Researcher: This site on a CENP-V/GFA domain-containing protein mixes exposed hydrophobic side chains with charges of both signs. A binder has to cover the greasy parts without stranding a charge away from water.

The target sequence is: MSLDNRPVFAGGCQCGAVRFRIEGALGHASICHCRMCQKAFGAFYAPLVNVGSAELAWTRREPNRFRSSNAALRGFCAECGTPLTYESLDGVSLAIGAFDDPSTIAPTIQFSAEGKLPYVDRLHDLPARTTDEEMVGNPELADIRSLQHPDHDTDAEGSRP

The starting nanobody is: EVQLLESGGGLVQPGGSLRLSCAASGRTDKIVQLAWFRQAPGKERELVSEILFGTVINYADSVKGRFTISRDNSKNTLYLQMNSLKPEDTAVYYCNAERLLSGPNENYWGQGTLVTVSS

Backbone model:
């Protein structure tokens, strides 16, 4: 069988200093509601995907890491702060939001459900505004310029924002 | 229980090299940290280098670029290659392993091996 038919994924931090490439099928995608995940992502929960048996390579700088618990390290970009990894004896998991196309990686299980913030189940009921709608009362929003690395690989020499 | 046995210490001239070994035996599954520490006379024990979760390698700033940590999983052996040795590297070097348990993790230490760098 040809290895050329394996899925390929890429992603990285917001600023582009840390990037990765994955060749092969990803493991399980999940949402974790524990307090450590909430703090590490600065968010209601952490969306993670396990690399599984796929091949992970850091195509630019590797993430910096801190010891999050007795059982795990967490990787992040030291330049822009993007949370990137959860690394344990069970392997490496990557933040789903760090993928160039995260829409293809849907979580299928929730962990630490007892820690779920009570309003998470009602987020879809909140009033919602598009950016165009918000600009009606806030025209200065049109002047905001993104410094984000694009959602695709670039040449290393010219790729930094 | 994890038993750790260091070897490879000795007397060496400044600029010289040594390779330390640490043989691990016993319950060597679920090791989350393998590390080298050192303690010079009158000083606190300090981290020299470590391998975390099998893949993440860190070095103390004072040894970066001169020392290399590695391991051979088939022999359950941790190594420290020490190049460009300086008198300030003189210390007892200790192997350390931290094992994941259901309660607090346990740390295991070897007996140490003396490295002396002097002319």
């Amino acid at each position: 069988m040809s290895l050329d038919n394996r899925p390929v994924f890429a992603g990285g931090c917001q600023c582009g200093a840390v990037r990765f490439r994955i060749e092969g099928a990803l493991g399980h995608a999940s949402i974790c509601h524990c307090r450590m995940c909430q703090k590490a992502f600065g968010a209601f929960y952490a969306p993670l995907v396990n690399v599984g048996s796929a091949e992970l390579a850091w195509t630019r700088r590797e993430p910096n890491r801190f010891r999050s618990s007795n059982a795990a390290l967490r990787g992040f970009c030291a330049e822009c702060g993007t949370p990137l990894t959860y690394e344990s004896l069970d392997g490496v998991s990557l933040a789903i939001g760090a993928f160039d196309d995260p829409s293809t990686i849907a979580p299928t299980i929730q962990f630490s459900a007892e820690g779920k913030l009570p309003y998470v189940d009602r987020l879809h009921d909140l009033p919602a505004r598009t950016t165009d709608e918000e600009m009606v009362g806030n025209p200065e929003l049109a002047d905001i310029r993104s410094l984000q690395h694009p959602d695709h690989d670039t040449d290393a020499e010219g790729s930094r924002p | 229980e994890v038993q750790l046995l260091e070897s490879g210490g000795g007397l060496v001239q400044p600029g010289g090299s040594l390779r330390l070994s640490c043989a691990a035996s016993g319950r060597t599954d679920k090791i989350v940290q393998l590390a080298w520490f050192r303690q010079a006379p009158g000083k606190e024990r300090e981290l020299v280098s470590e391998i975390l979760f099998g893949t993440v390698i860190n070095y103390a700033d004072s040894v970066k670029g001169r020392f290399t940590i590695s391991r051979d999983n088939s022999k359950n052996t941790l190594y420290l290659q020490m190049n460009s040795l300086k008198p300030e590297d003189t210390a007892v070097y200790y192997c350390n392993a931290e094992r994941l348990l259901s309660g607090p993790n346990e740390n295991y230490w070897g007996q140490g091996t003396l490295v002396t760098v002097s002319s």

Numbering runs sequentially along each chain, with no antibody scheme. How do the two meet?

Modeller: All structures and binding effects here are predicted, not measured. The target presents Arg65, Arg67, Ala72, Leu73, Glu87 and Ser88 on strands, and Asn70, Ala71 and Leu89 on loops. The binder's CDR2 covers Leu73, CDR1 reaches Leu89, and CDR3 engages Arg67, Asn70, Ala71 and Leu89.

Researcher: What do E98Y and L101H do in CDR3?

Modeller: This candidate is predicted to bind more weakly than the start. The binder's Glu98 forms a salt bridge with target Arg67, while Leu101 only grazes target Asn70. Losing the charge pair is a plausible cause, but the candidate has no reliable placement to show it.

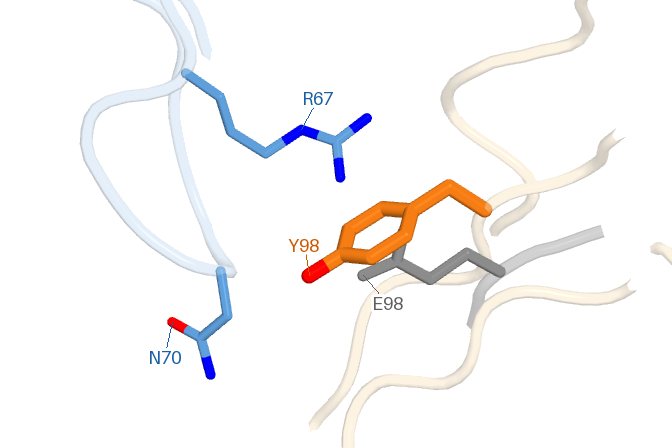
E98Y beside target Arg67 and Asn70, with the old side chain gray, the new one orange and target residues blue. These views use one predicted model apiece and draw its polar contacts as dashes; only those that persist from model to model count as bonds in the text.

Researcher: And K30V with F53H?

Modeller: The pair is predicted to be harmful. Lys30 in CDR1 leans on target Leu89, and Phe53 in CDR2 spreads across target Arg67, Ala71, Ala72, Leu73, Ser88 and Leu89. The new binding mode is uncertain, though smaller, more polar histidine may suit that largely nonpolar patch poorly.

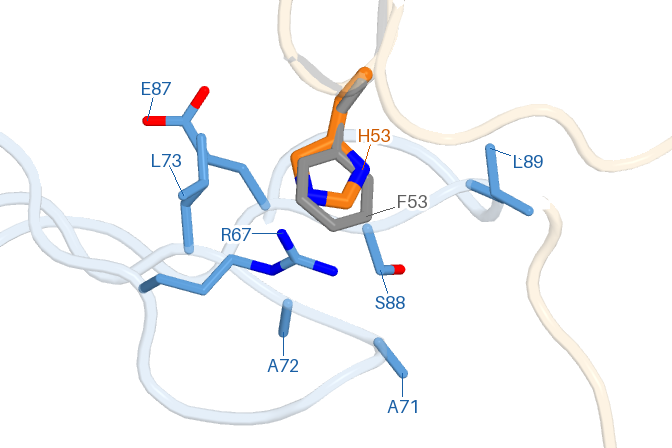
F53H overlaid on the earlier pose, with target Arg67, Leu73 and Leu89.

Researcher: What about V32I, F53L and T55R?

Modeller: They give a predicted gain and become the current lead. In CDR1, Val32 meets target Leu89, whereas Ile32 meets Ala71; the binder's Lys30 also leaves Leu89. Leu53 keeps target Leu73, Ser88 and Leu89, trading the ring's other contacts for Glu87. In CDR2, Thr55 hardly reaches that glutamate, but Arg55 forms a salt bridge with it. Both the bridge and the repacking could contribute.

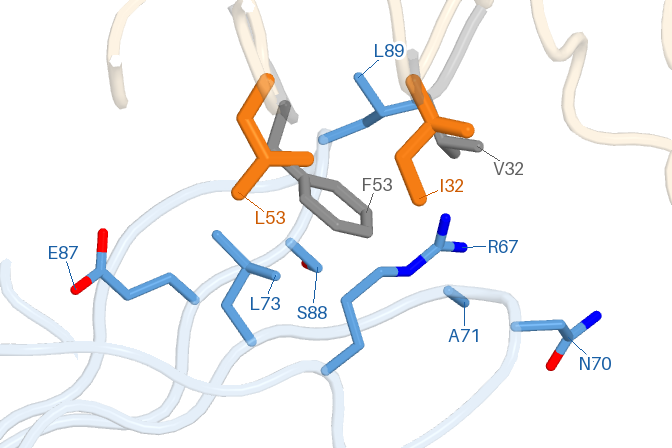
F53L and V32I among target Ala71, Leu73, Glu87 and Leu89.

Researcher: How do L53A and E98R fare?

Modeller: The candidate is predicted to bind far worse than the current lead, and cannot be placed with confidence. Alanine offers little to fill the space between target Leu73 and Leu89, and arginine puts a positive charge where Glu98 pairs with target Arg67. Either could be costly.

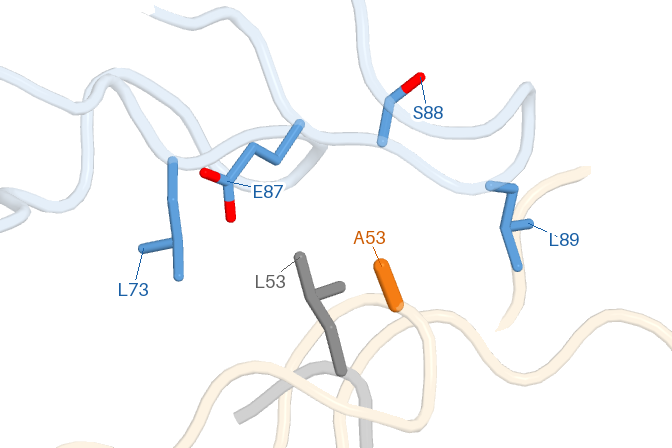
L53A facing target Leu73, Glu87, Ser88 and Leu89.

Researcher: Take L53P with N105A.

Modeller: That is a large predicted loss. Proline lacks the reach of the binder's Leu53 and constrains the loop, while alanine cannot make the hydrogen bond from Asn105 in CDR3 to the backbone of target Asn70. With the docking unresolved, these remain inferences.

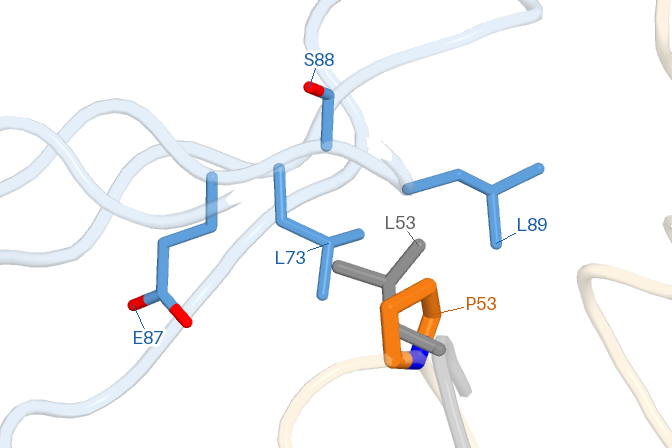
L53P superimposed on the earlier pose, near target Leu73 and Leu89.

Researcher: What happens with I32K, L52D and R55N?

Modeller: Binding is much less likely, by the model, and no dependable arrangement emerges. The binder's Ile32 and Leu52 rest on target Ala71 and Leu73, where charged replacements would probably shed water with little compensation. Neutral Asn55 also gives up the salt bridge to target Glu87.

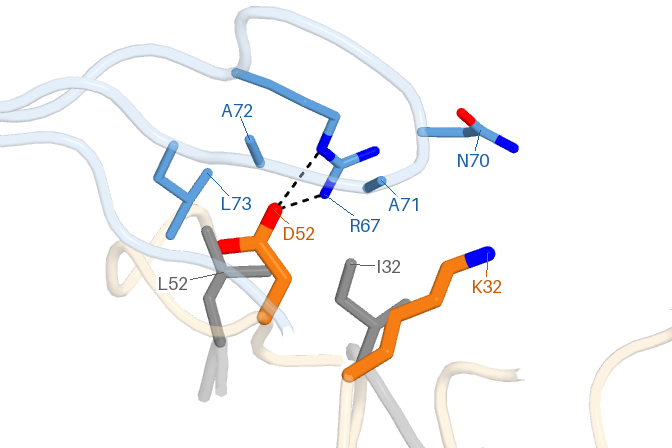
I32K and L52D near target Arg67, Ala71 and Leu73.

Researcher: And L52R with L100A?

Modeller: These are predicted to be very harmful. Position 52 again brings a charge toward target Leu73, and alanine shortens Leu100, the CDR3 residue covering target Ala71 and Leu89. The geometry is uncertain, but less hydrophobic burial is a reasonable explanation.

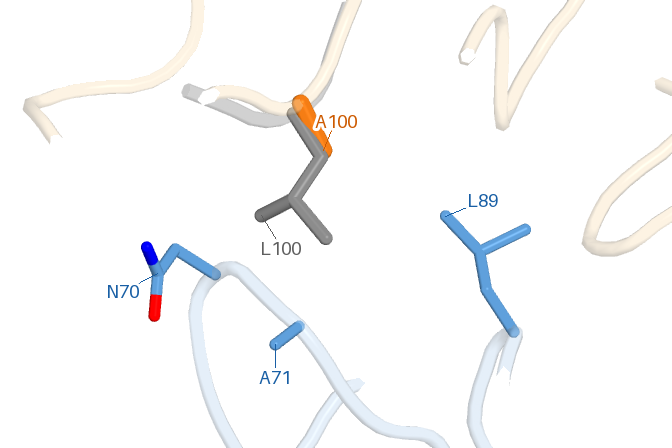
L100A laid over the earlier pose, with target Asn70, Ala71 and Leu89.

Researcher: How does L53T with R55H compare?

Modeller: It is predicted to bind much more weakly, with no trustworthy pose. Threonine is shorter and more polar than the leucine lying against target Leu73 and Leu89. Histidine is mostly uncharged at neutral pH, so is unlikely to preserve the bridge to target Glu87.

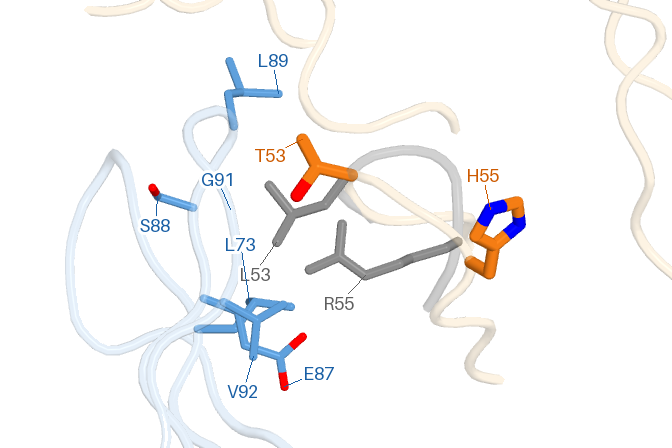
R55H and L53T mapped onto the earlier pose, beside target Leu73, Glu87 and Leu89.

Researcher: What of L100Y and N105Y?

Modeller: A large loss is predicted. Leu100 fits against target Ala71 and Leu89, and Asn105 bonds to the backbone of target Asn70. Bulky rings may crowd this target loop, although the placement is too doubtful to establish a clash.

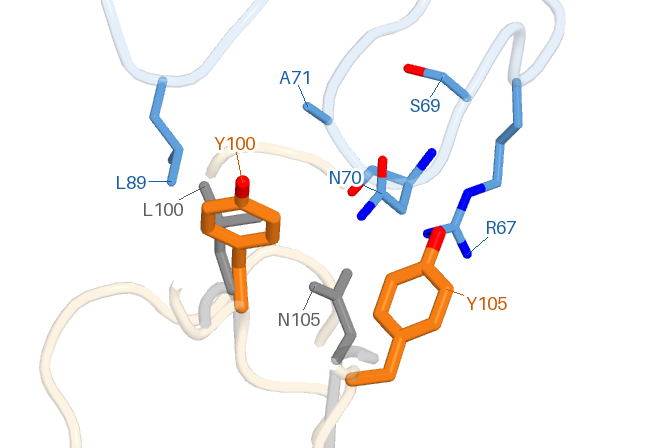
L100Y and N105Y around target Asn70, Ala71 and Leu89.

Researcher: And R55P with N105D?

Modeller: The candidate is predicted to bind far worse, and its orientation is unclear. Proline cannot pair with target Glu87. Aspartate keeps the shape of the binder's Asn105 but has no side-chain hydrogen-bond donor, which may break the link to target Asn70.

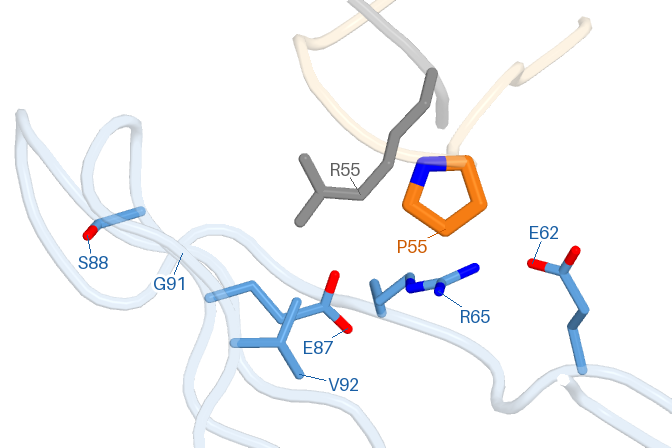
R55P set on the earlier pose, near target Arg65, Glu87 and Val92.

Researcher: What do Q33G and P104D do?

Modeller: Together they are predicted to be helpful, and both carry forward into the current lead. Gln33 in CDR1 skims target Arg67, while Gly33 has no persistent contact. In CDR3, Pro104 has none either, and Asp104 only brushes target Asn70. These contacts do not explain the gain; altered loop flexibility is one possibility.

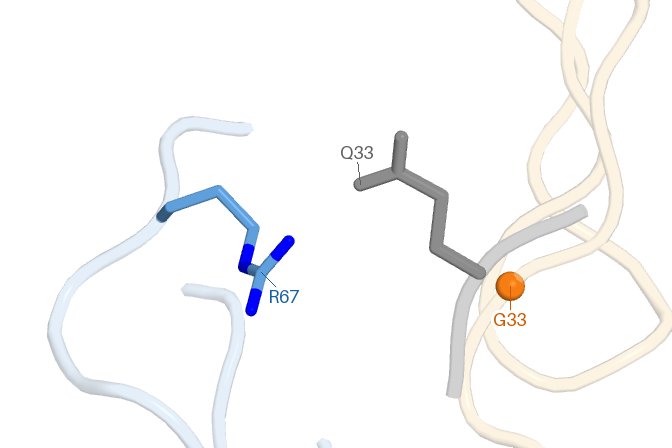
Q33G beside target Arg67.

Researcher: How about R55Y and L101G?

Modeller: This candidate is predicted to bind more tightly and takes over as the current lead. The binder's Arg55 bridges to target Glu87 but also sits near the like charge of target Arg65. Tyr55 hydrogen-bonds to Glu87 instead, plausibly keeping a partner while relieving repulsion. Gly101, like the leucine before it, scarcely meets target Asn70, but it could affect loop shape, so tyrosine cannot take sole credit.

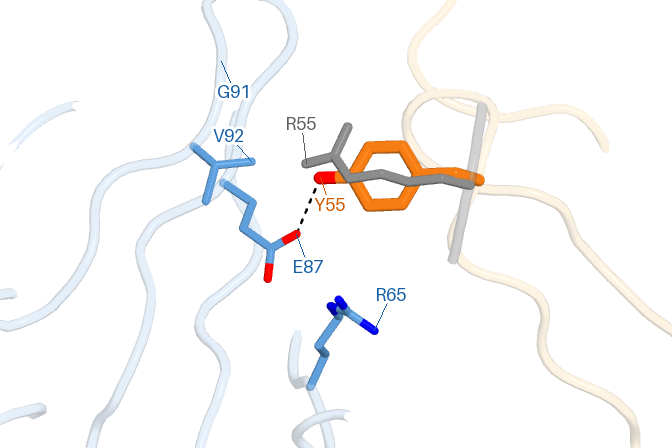
R55Y near target Arg65, Glu87, Gly91 and Val92.

Researcher: And L53R with L100S?

Modeller: They are predicted to weaken binding greatly, leaving no credible docking. Both binder leucines cover target Leu89, with Leu53 also on Leu73 and Leu100 on Ala71. Target Glu87 is nearby for arginine, but any attraction apparently fails to offset replacing these nonpolar side chains.

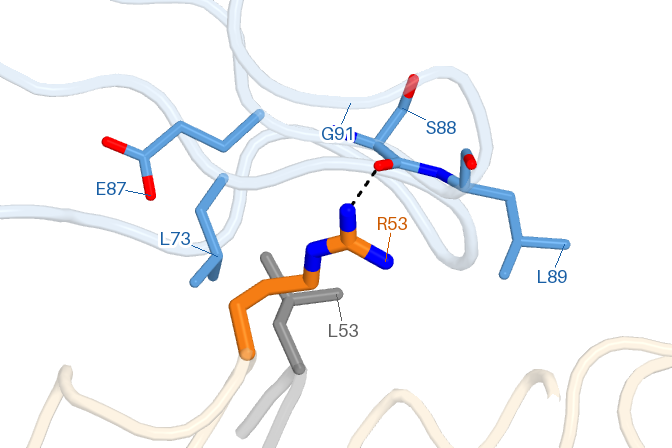
L53R facing target Leu73, Glu87 and Leu89.

Researcher: What follows from I32L and Y55Q?

Modeller: The result is a predicted loss. Leu32 touches target Ala71 just as isoleucine does, but Gln55 makes no lasting contact where tyrosine bonds to target Glu87. That missing bond is the likelier cause, though the changed branching at binder position 32 may matter too.

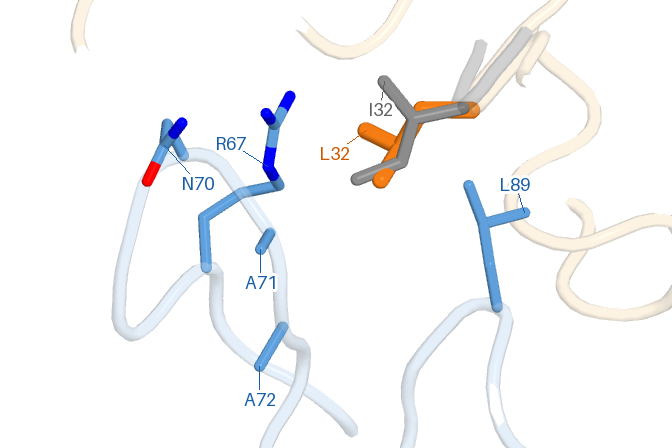
I32L near target Asn70, Ala71 and Leu89.

Researcher: What about E98V and N105K?

Modeller: This pair is far less likely to bind, by the model. Valine removes the salt bridge to target Arg67. In the current lead, Asn105 nestles against target Asn70 and hydrogen-bonds to both its backbone and side chain, which long, charged lysine probably cannot mimic. Where the candidate would sit is uncertain.

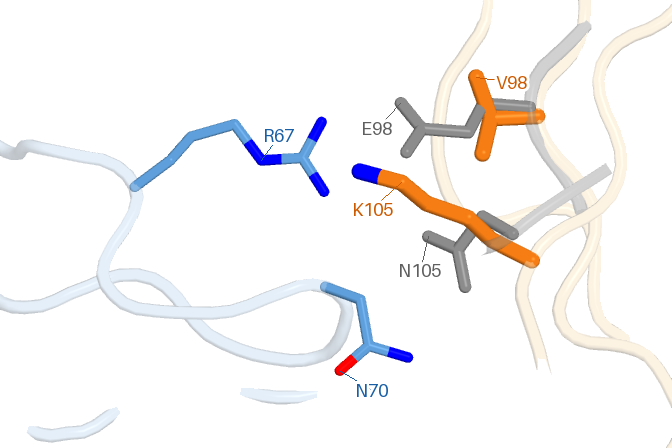
N105K and E98V overlaid on the earlier pose, with target Arg67 and Asn70.

Researcher: And L53F with Y55T?

Modeller: Restoring these starting residues is predicted to be harmful. Phe53 keeps target Leu73, Ser88 and Leu89 and adds Ala71 and Ala72, while the binder's Gly101 gains a backbone hydrogen bond to target Asn70. Yet neither Phe53 nor Thr55 holds target Glu87, a loss that may outweigh those additions.

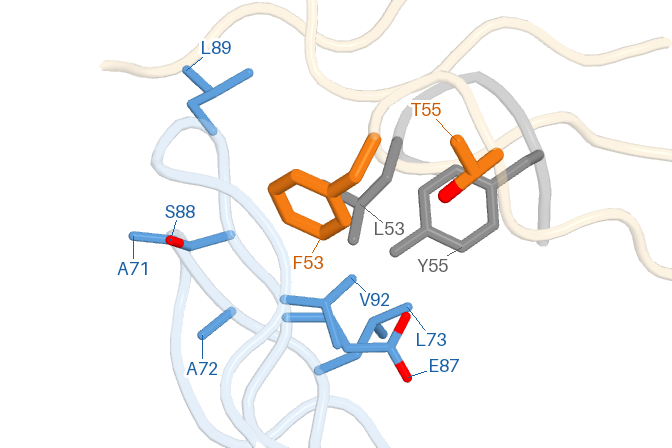
L53F and Y55T among target Ala71, Leu73, Glu87 and Leu89.

Researcher: Which design comes out best overall?

Modeller: The one carrying V32I, Q33G, F53L, T55Y, L101G and P104D. It is predicted to bind far better than the start, with moderate confidence in the interface.

Its sequence is: EVQLLESGGGLVQPGGSLRLSCAASGRTDKIIGLAWFRQAPGKERELVSEILLGYVINYADSVKGRFTISRDNSKNTLYLQMNSLKPEDTAVYYCNAERLGSGDNENYWGQGTLVTVSS

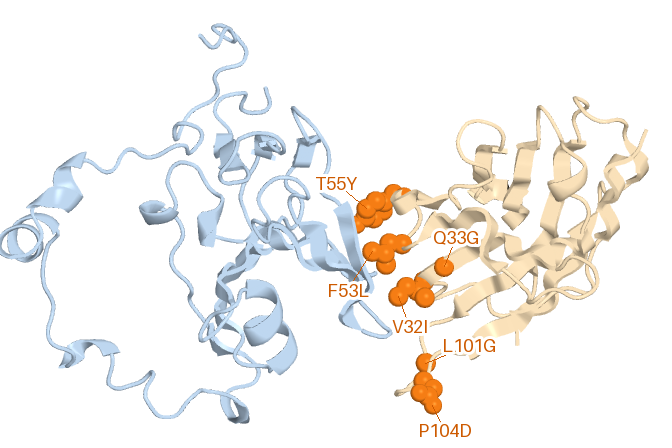
The final complex, with the target pale blue, the binder pale orange and side chains that differ from the start as orange spheres.

Researcher: So what does this target want from a binder?

Modeller: The predictions favor a hydrophobic center with matched polar partners around it. The binder's Leu52, Leu53 and Val56 cover target Leu73, Leu53 and Leu100 cover Leu89, and Ile32 and Leu100 meet Ala71. At the edges, they favor acidic Glu98 opposite target Arg67, Asn105 and the Gly103 backbone bonding to target Asn70, and a long, neutral donor such as Tyr55 reaching target Glu87 without repelling Arg65.

Substitutions always come in groups here, so single-position lessons are inferences. Still, the predictions argue against charges at binder positions 32, 52 and 53, small or polar residues at 53 and 100, and giving up the polar links at 55, 98 and 105.